User: What surface of this bacterial four helix bundle protein does the 91-residue minibinder cover?

Target: MDFEQLDVWKRSARLSAELYRHFADSRDFGFKDQITRSGLSVPSNIAEGMARLTIRDRTKFLYIAKGSCAELRTQVYIGMEIGYIEREKGNLWVVETKNIAAMLTGLIRKQSDFG

Starting binder: MSSSPYGFGGADMTDEDLEVLGSLFRKIAELKRSVDDDPEAIRAILDAQWSFFSEFVRLVSSGGASREDLERLADDAVAVARRAVRRARRR

Backbone model:
């Protein structure tokens, strides 16, 4: 299955784009750089895993994507605490990172079941 | 203006935009395989990808970029990544 057709890839890509837009004018270059890289890492690793030939390699990259998702969620919590992200928007992003992580877990389990 | 179920603008990136983005990620994945996980080459590829995505989002958000503009940007990013790989591998 092409990764472009996966809802988890589409949603992670859209979330990444929103992070870039939100932080476009941020002058905290360190925080901006870290949170946008973490966000982009999610769809990037999904695409990487789905392009791999073996189930083991695919699962490895899907786990990396899940780890990036957790890193992003942490950065969103921090961004809310220090005032870089409004509470309402930050809460929506936190929920989305949890949804994406759950979808990744389900995808990983499907790979193992057929392996 | 926000049509995303999460209120953060995900609907601004169309399915057509996602097609261009997916094509880039596919080419990047292929390039990463060609360098056999060399850490310096991988970092160079990722830097090119991050730079591309920043400009990609800016163009999409502006509303004026054509599919050809986005595809040209993606092709340029792949070219930058390939040059960076060649430079890293000469060392």
């Amino acid at each position: 299955m092409d990764f472009e057709q996966l809802d988890v890839w589409k949603r992670s890509a859209r979330l990444s784009a929103e992070l870039y837009r939100h932080f476009a004018d941020s002058r905290d270059f360190g925080f901006k750089d870290q949170i946008t890289r973490s966000g982009l890492s999610v769809p990037s690793n999904i695409a990487e895993g789905m392009a791999r030939l073996t189930i083991r390699d695919r699962t490895k990259f899907l786990y990396i994507a899940k780890g990036s998702c957790a890193e992003l969620r942490t950065q969103v919590y921090i961004g809310m605490e220090i005032g870089y992200i409004e509470r309402e928007k930050g809460n929506l992003w936190v929920v989305e990172t949890k949804n994406i992580a759950a979808m990744l877990t389900g995808l990983i389990r499907k790979q193992s079941d057929f392996g | 203006m926000s049509s995303s179920p999460y209120g953060f603008g995900g609907a601004d990136m169309t399915d057509e935009d996602l097609e261009v983005l997916g094509s880039l990620f596919r080419k990047i994945a292929e390039l990463k395989r060609s360098v056999d996980d060399d850490p310096e080459a991988i970092r160079a590829i990722l830097d090119a990808q991050w730079s591309f995505f920043s400009e990609f989002v800016r163009l999409v958000s502006s509303g004026g970029a054509s599919r050809e503009d986005l595809e040209r940007l993606a092709d340029d990013a792949v070219a930058v990544a390939r040059r960076a790989v060649r430079r890293a591998r000469r060392r």

Expert: Two binder helices and a loop cover a largely helical face, where the target's Phe3, Trp9, Tyr20 and Leu40 lie among charged side chains. All structures and binding effects here are computed predictions, not experimental findings.

User: Taking this binder as the parent sequence, what about alanine in place of Phe8 and histidine in place of Phe25?

Expert: The mutant is predicted to diminish binding. Ala8 reaches target Glu18. His25 hydrogen-bonds to target Trp9 but loses Ser44, and its polar ring may suit this mostly nonpolar pocket poorly.

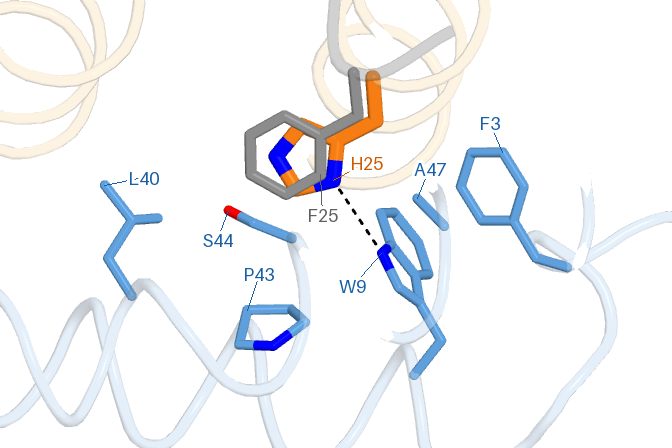
Histidine (orange) in place of Phe25 (gray), near target Phe3, Trp9 and Pro43 (blue). These views use one predicted model apiece and draw its polar contacts as dashes; some don't hold up in repeat predictions, and the text doesn't count them.

User: Histidine in place of Phe8, with arginine in place of Leu21?

Expert: These are predicted to diminish binding sharply, and no reliable pose emerges. Phe8 has no stable contact, but Leu21 rests on target Trp9, where burying a charge may be costly.

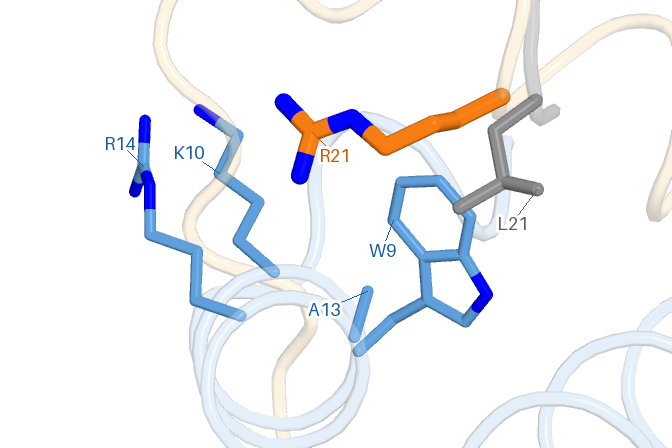
Arginine in place of Leu21, overlaid on the parent's pose near target Trp9 and Ala13.

User: Alanine in place of Arg26 and isoleucine in place of Phe53?

Expert: Predicted binding diminishes greatly. Ala26 cannot form arginine's salt bridges to target Asp2 and Glu4, a plausible cause. Ile53 keeps target Tyr20 and Leu40 but loses Ser16 and Ala17.

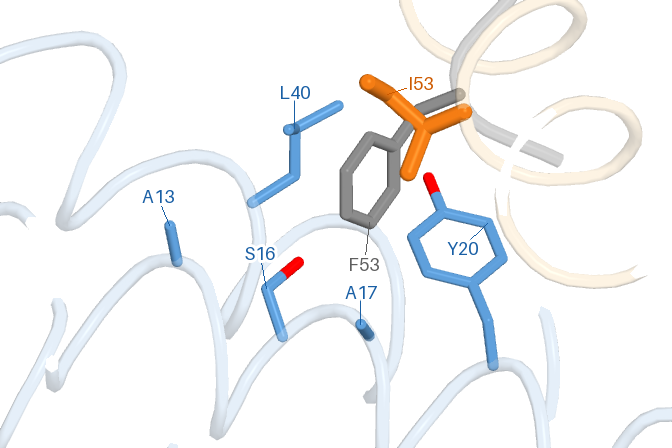
Isoleucine in place of Phe53, near target Ala17, Tyr20 and Leu40.

User: Phenylalanine in place of Arg26, plus glutamine in place of Ala29?

Expert: This pair is also predicted to diminish binding steeply. Gln29 adds target Ala47 to its Glu48 contact, but Phe26 only grazes target Phe3 and forfeits both salt bridges, suggesting that charge matters here.

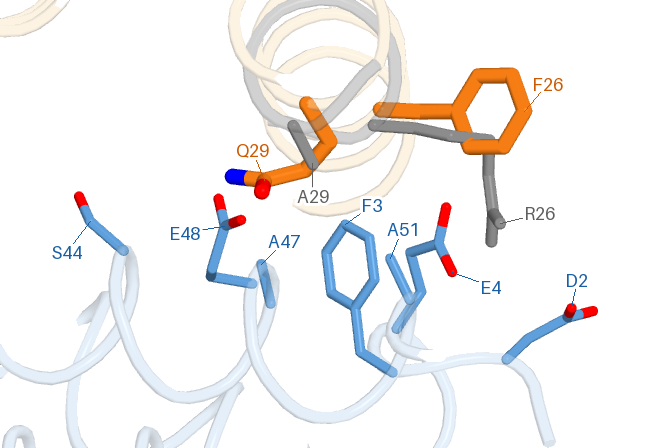
Phenylalanine in place of Arg26 and glutamine in place of Ala29, near target Phe3, Glu4 and Glu48.

User: Arginine in place of Tyr6 and glutamine in place of Gly9?

Expert: Predicted binding hardly changes. Tyr6's contacts with target Arg11 and Glu96 vanish and neither new residue settles on the target, so those loop contacts seem dispensable.

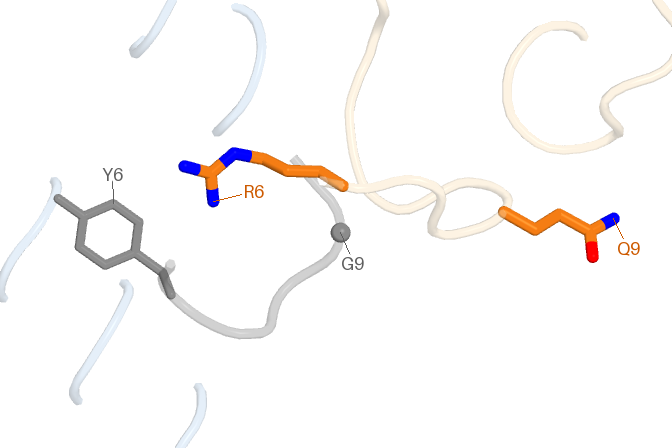
Arginine in place of Tyr6 and glutamine in place of Gly9, with the parent overlaid on the new pose and no target residue close enough to draw.

User: Tryptophan in place of Gly9 and glutamine in place of Asp47?

Expert: Binding is predicted to hold steady. The new tryptophan meets target Glu18, to no evident benefit, while position 47 still only brushes target Arg37.

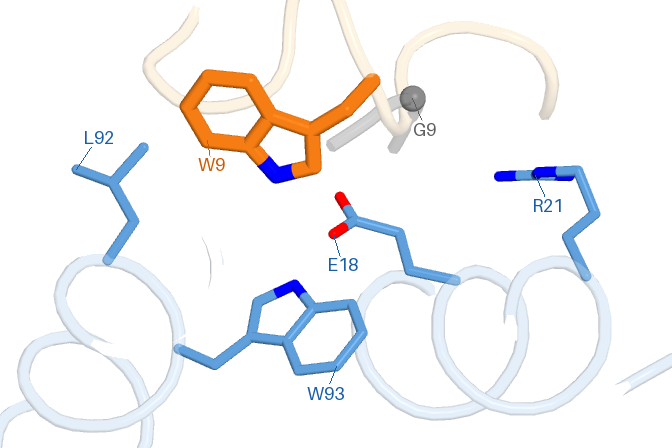
Tryptophan in place of Gly9, near target Glu18, Arg21 and Trp93.

User: Phenylalanine in place of Gln49, with glutamine in place of Ser61?

Expert: The prediction is diminished binding. Gln61 leans on target Arg21, and Phe49 trades a hydrogen bond with target Ser44 for packing against Leu40, possibly a poor exchange.

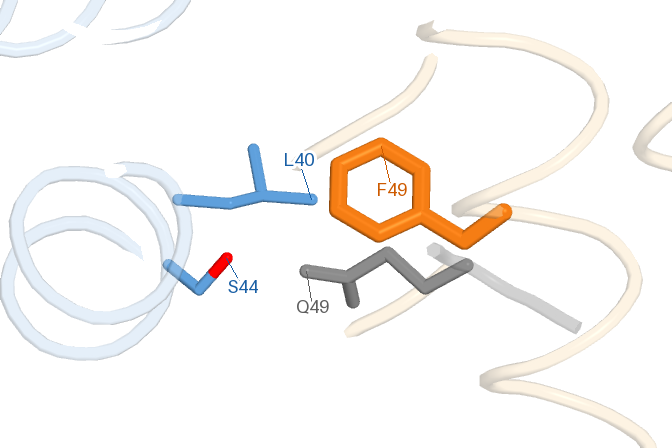
Phenylalanine in place of Gln49, near target Leu40 and Ser44.

User: Glutamate in place of Asp47 and asparagine in place of Ser61?

Expert: Little change in binding is predicted. Both positions go from glancing contact to polar bonds, Glu47 with target Arg37 and Asn61 with target Arg21. Competition from water may cancel the gain. The starting binder remains the parent sequence.

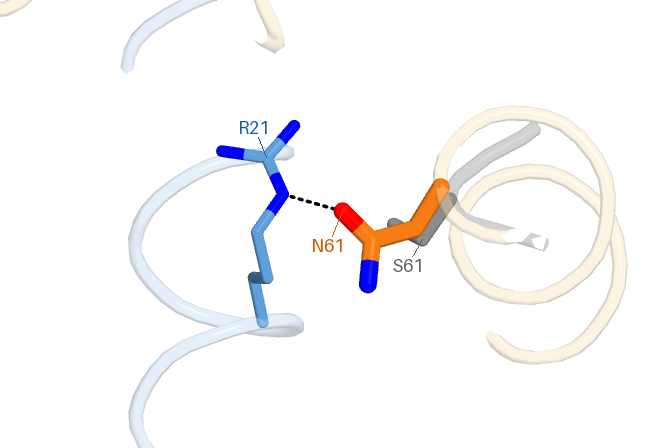
Asparagine in place of Ser61, beside target Arg21.

User: Valine in place of Phe53 and alanine in place of Ser54?

Expert: Together they are predicted to boost binding, and this becomes the parent sequence. Val53 keeps target Tyr20 and Leu40, Ala54 stays against Tyr20, and binder Trp50 gains hydrogen bonds to Tyr20 and Thr36. The helix may seat better. Val53 loses the same contacts as Ile53, which suggests that the earlier drop owes more to losing Arg26.

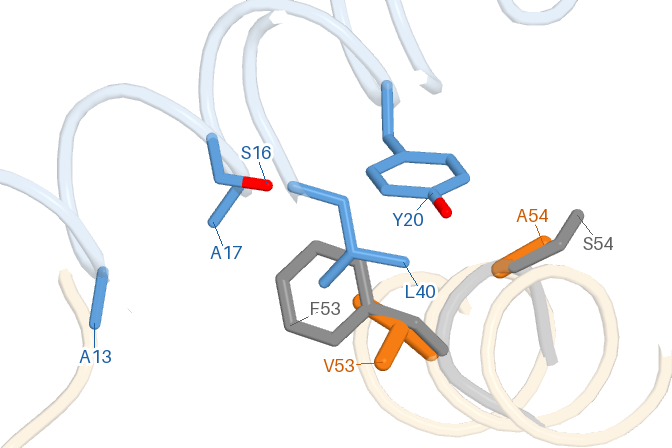
Valine in place of Phe53 and alanine in place of Ser54, near target Tyr20 and Leu40.

User: Asparagine in place of Ser23 and leucine in place of Phe25?

Expert: Predicted binding stays level. Position 23 still skims target Glu4. Leu25 retains only Trp9 and Pro43 of the target pocket, so nonpolar character may matter more than filling it.

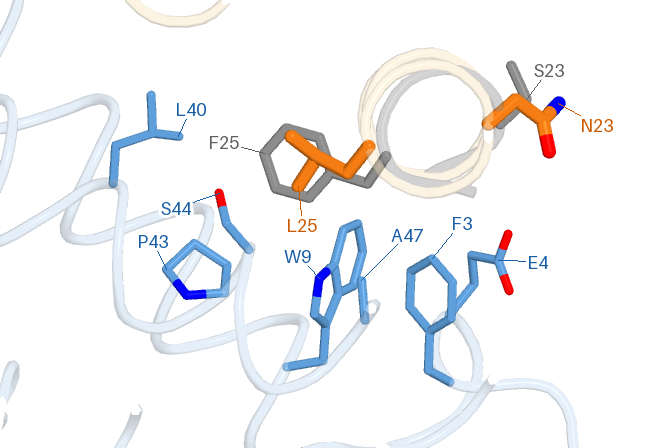
Asparagine in place of Ser23 and leucine in place of Phe25, near target Glu4, Trp9 and Pro43.

User: Phenylalanine in place of Leu21 and leucine in place of Ala54?

Expert: They are predicted to diminish binding. Phe21 presses on target Ala13, which leucine only grazes in this parent, and Leu54 stays on target Tyr20. Either larger side chain could crowd the interface.

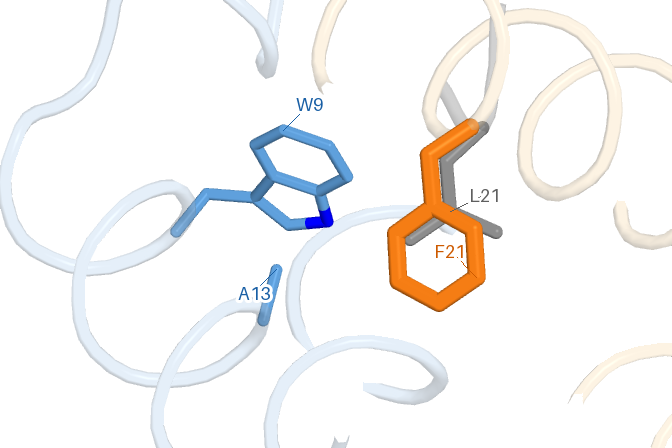
Phenylalanine in place of Leu21, near target Trp9 and Ala13.

User: Arginine in place of Tyr6, with methionine in place of Leu18?

Expert: The effect on predicted binding is negligible. Position 6 lets go of target Arg14. Methionine, nonpolar like leucine, keeps target Trp9 and Lys10 and adds Arg14.

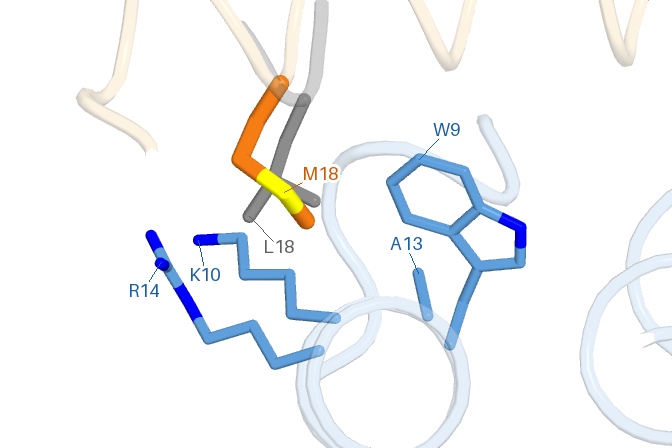
Methionine in place of Leu18, near target Trp9, Lys10 and Arg14.

User: Lysine in place of Leu18 and aspartate in place of Arg26?

Expert: Binding is predicted to diminish drastically, with no trustworthy pose. In the parent's arrangement, Lys18 would bring positive charge beside target Lys10, and Asp26 would face target Glu4, turning a salt bridge into likely repulsion.

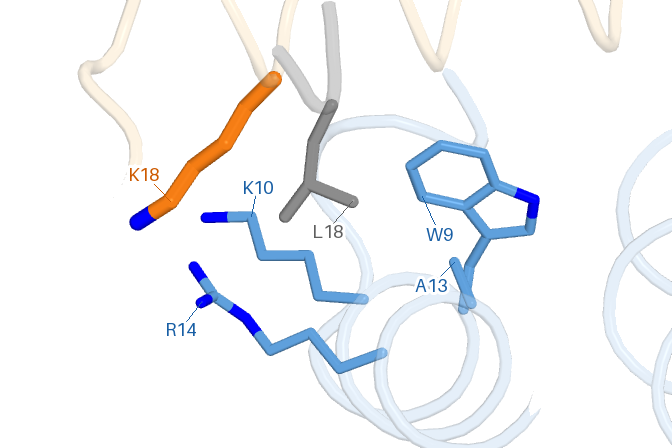
Lysine in place of Leu18, overlaid on the parent's pose near target Trp9, Lys10 and Arg14.

User: Proline in place of Ser23 and histidine in place of Trp50?

Expert: A boost in binding is predicted, making this the parent sequence. Position 23 remains marginal to target Glu4. His50 keeps a hydrogen bond to target Tyr20 and packs against Tyr20 and Arg37, but loses Thr36 and Leu40. These contacts do not explain the gain.

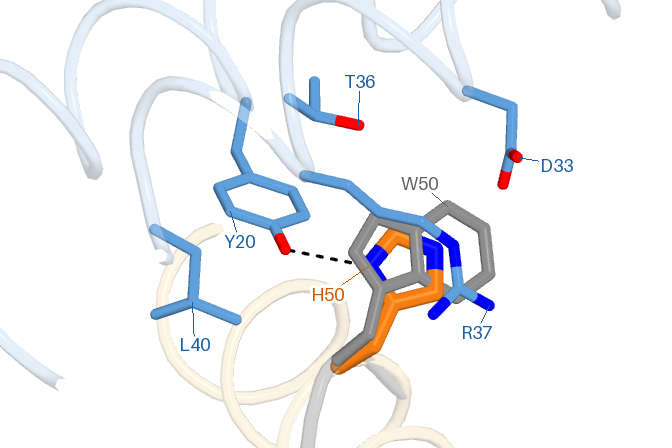
Histidine in place of Trp50, near target Tyr20, Asp33 and Arg37.

User: Leucine in place of Met13 and lysine in place of Leu46?

Expert: This mutant is predicted to boost binding and takes over as the parent sequence. Leu13 keeps the backbone hydrogen bond to target Arg14 and packing on Ala17, though it loses Ala13. Position 46 still scarcely meets target Arg37, and binder Tyr6 picks up target Glu96. The cause is unclear.

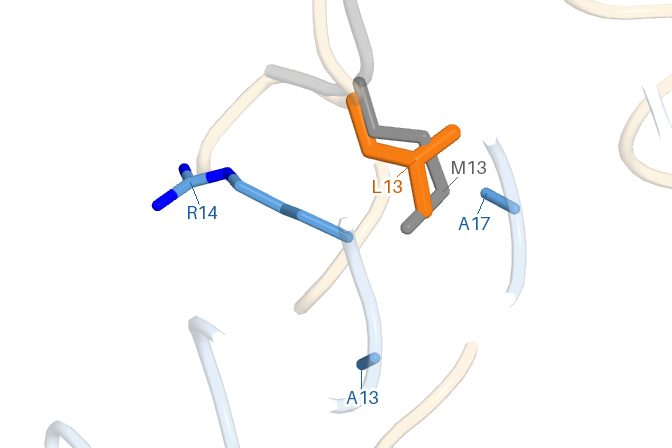
Leucine in place of Met13, near target Ala13, Arg14 and Ala17.

User: Proline in place of Ala11 and glutamate in place of Asp12?

Expert: Predicted binding is essentially unchanged, so the parent sequence stays. Pro11 preserves the backbone hydrogen bond to target Arg21. Glu12 swaps aspartate's like-charge approach to target Glu18 for a salt bridge with Arg14, without apparent reward.

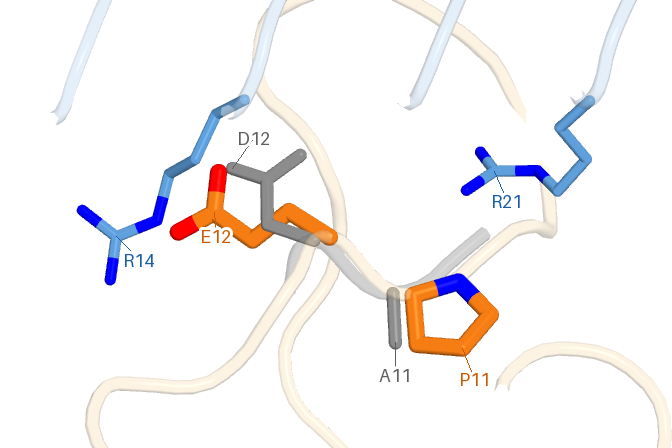
Proline in place of Ala11 and glutamate in place of Asp12, near target Arg14 and Arg21.

User: Which design is best overall?

Expert: The one carrying Leu13, Pro23, Lys46, His50, Val53 and Ala54. It is predicted to boost binding greatly over the start, with a confidently modelled interface.

Final binder: MSSSPYGFGGADLTDEDLEVLGPLFRKIAELKRSVDDDPEAIRAIKDAQHSFVAEFVRLVSSGGASREDLERLADDAVAVARRAVRRARRR

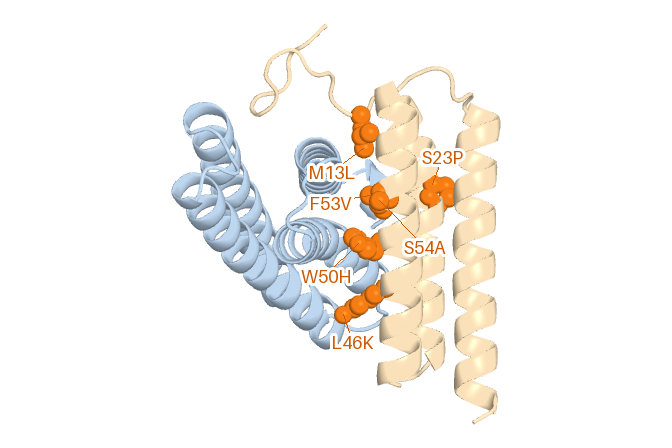
The final complex, with target pale blue, binder pale orange and substituted side chains as orange spheres.

User: What does this target want from a binder?

Expert: Every substitution comes paired, so individual roles are inferred. On the binder's first helix, the predictions favor nonpolar residues around target Trp9: leucine or methionine at 18, leucine at 21, and phenylalanine or leucine at 25. They also favor Arg26 facing target Asp2 and Glu4. Salt bridges from binder Asp15 to target Arg14 and binder Lys32 to target Glu48 persist but are untested.

On the second helix, they favor Gln49 bonding to target Ser44, with His50, Val53 and Ala54 fitting compactly around target Tyr20. Extra polar bonds at the rim bring little. They argue against charge at 18 or 21, histidine at 25, losing Arg26, and enlarging 21 and 54 together.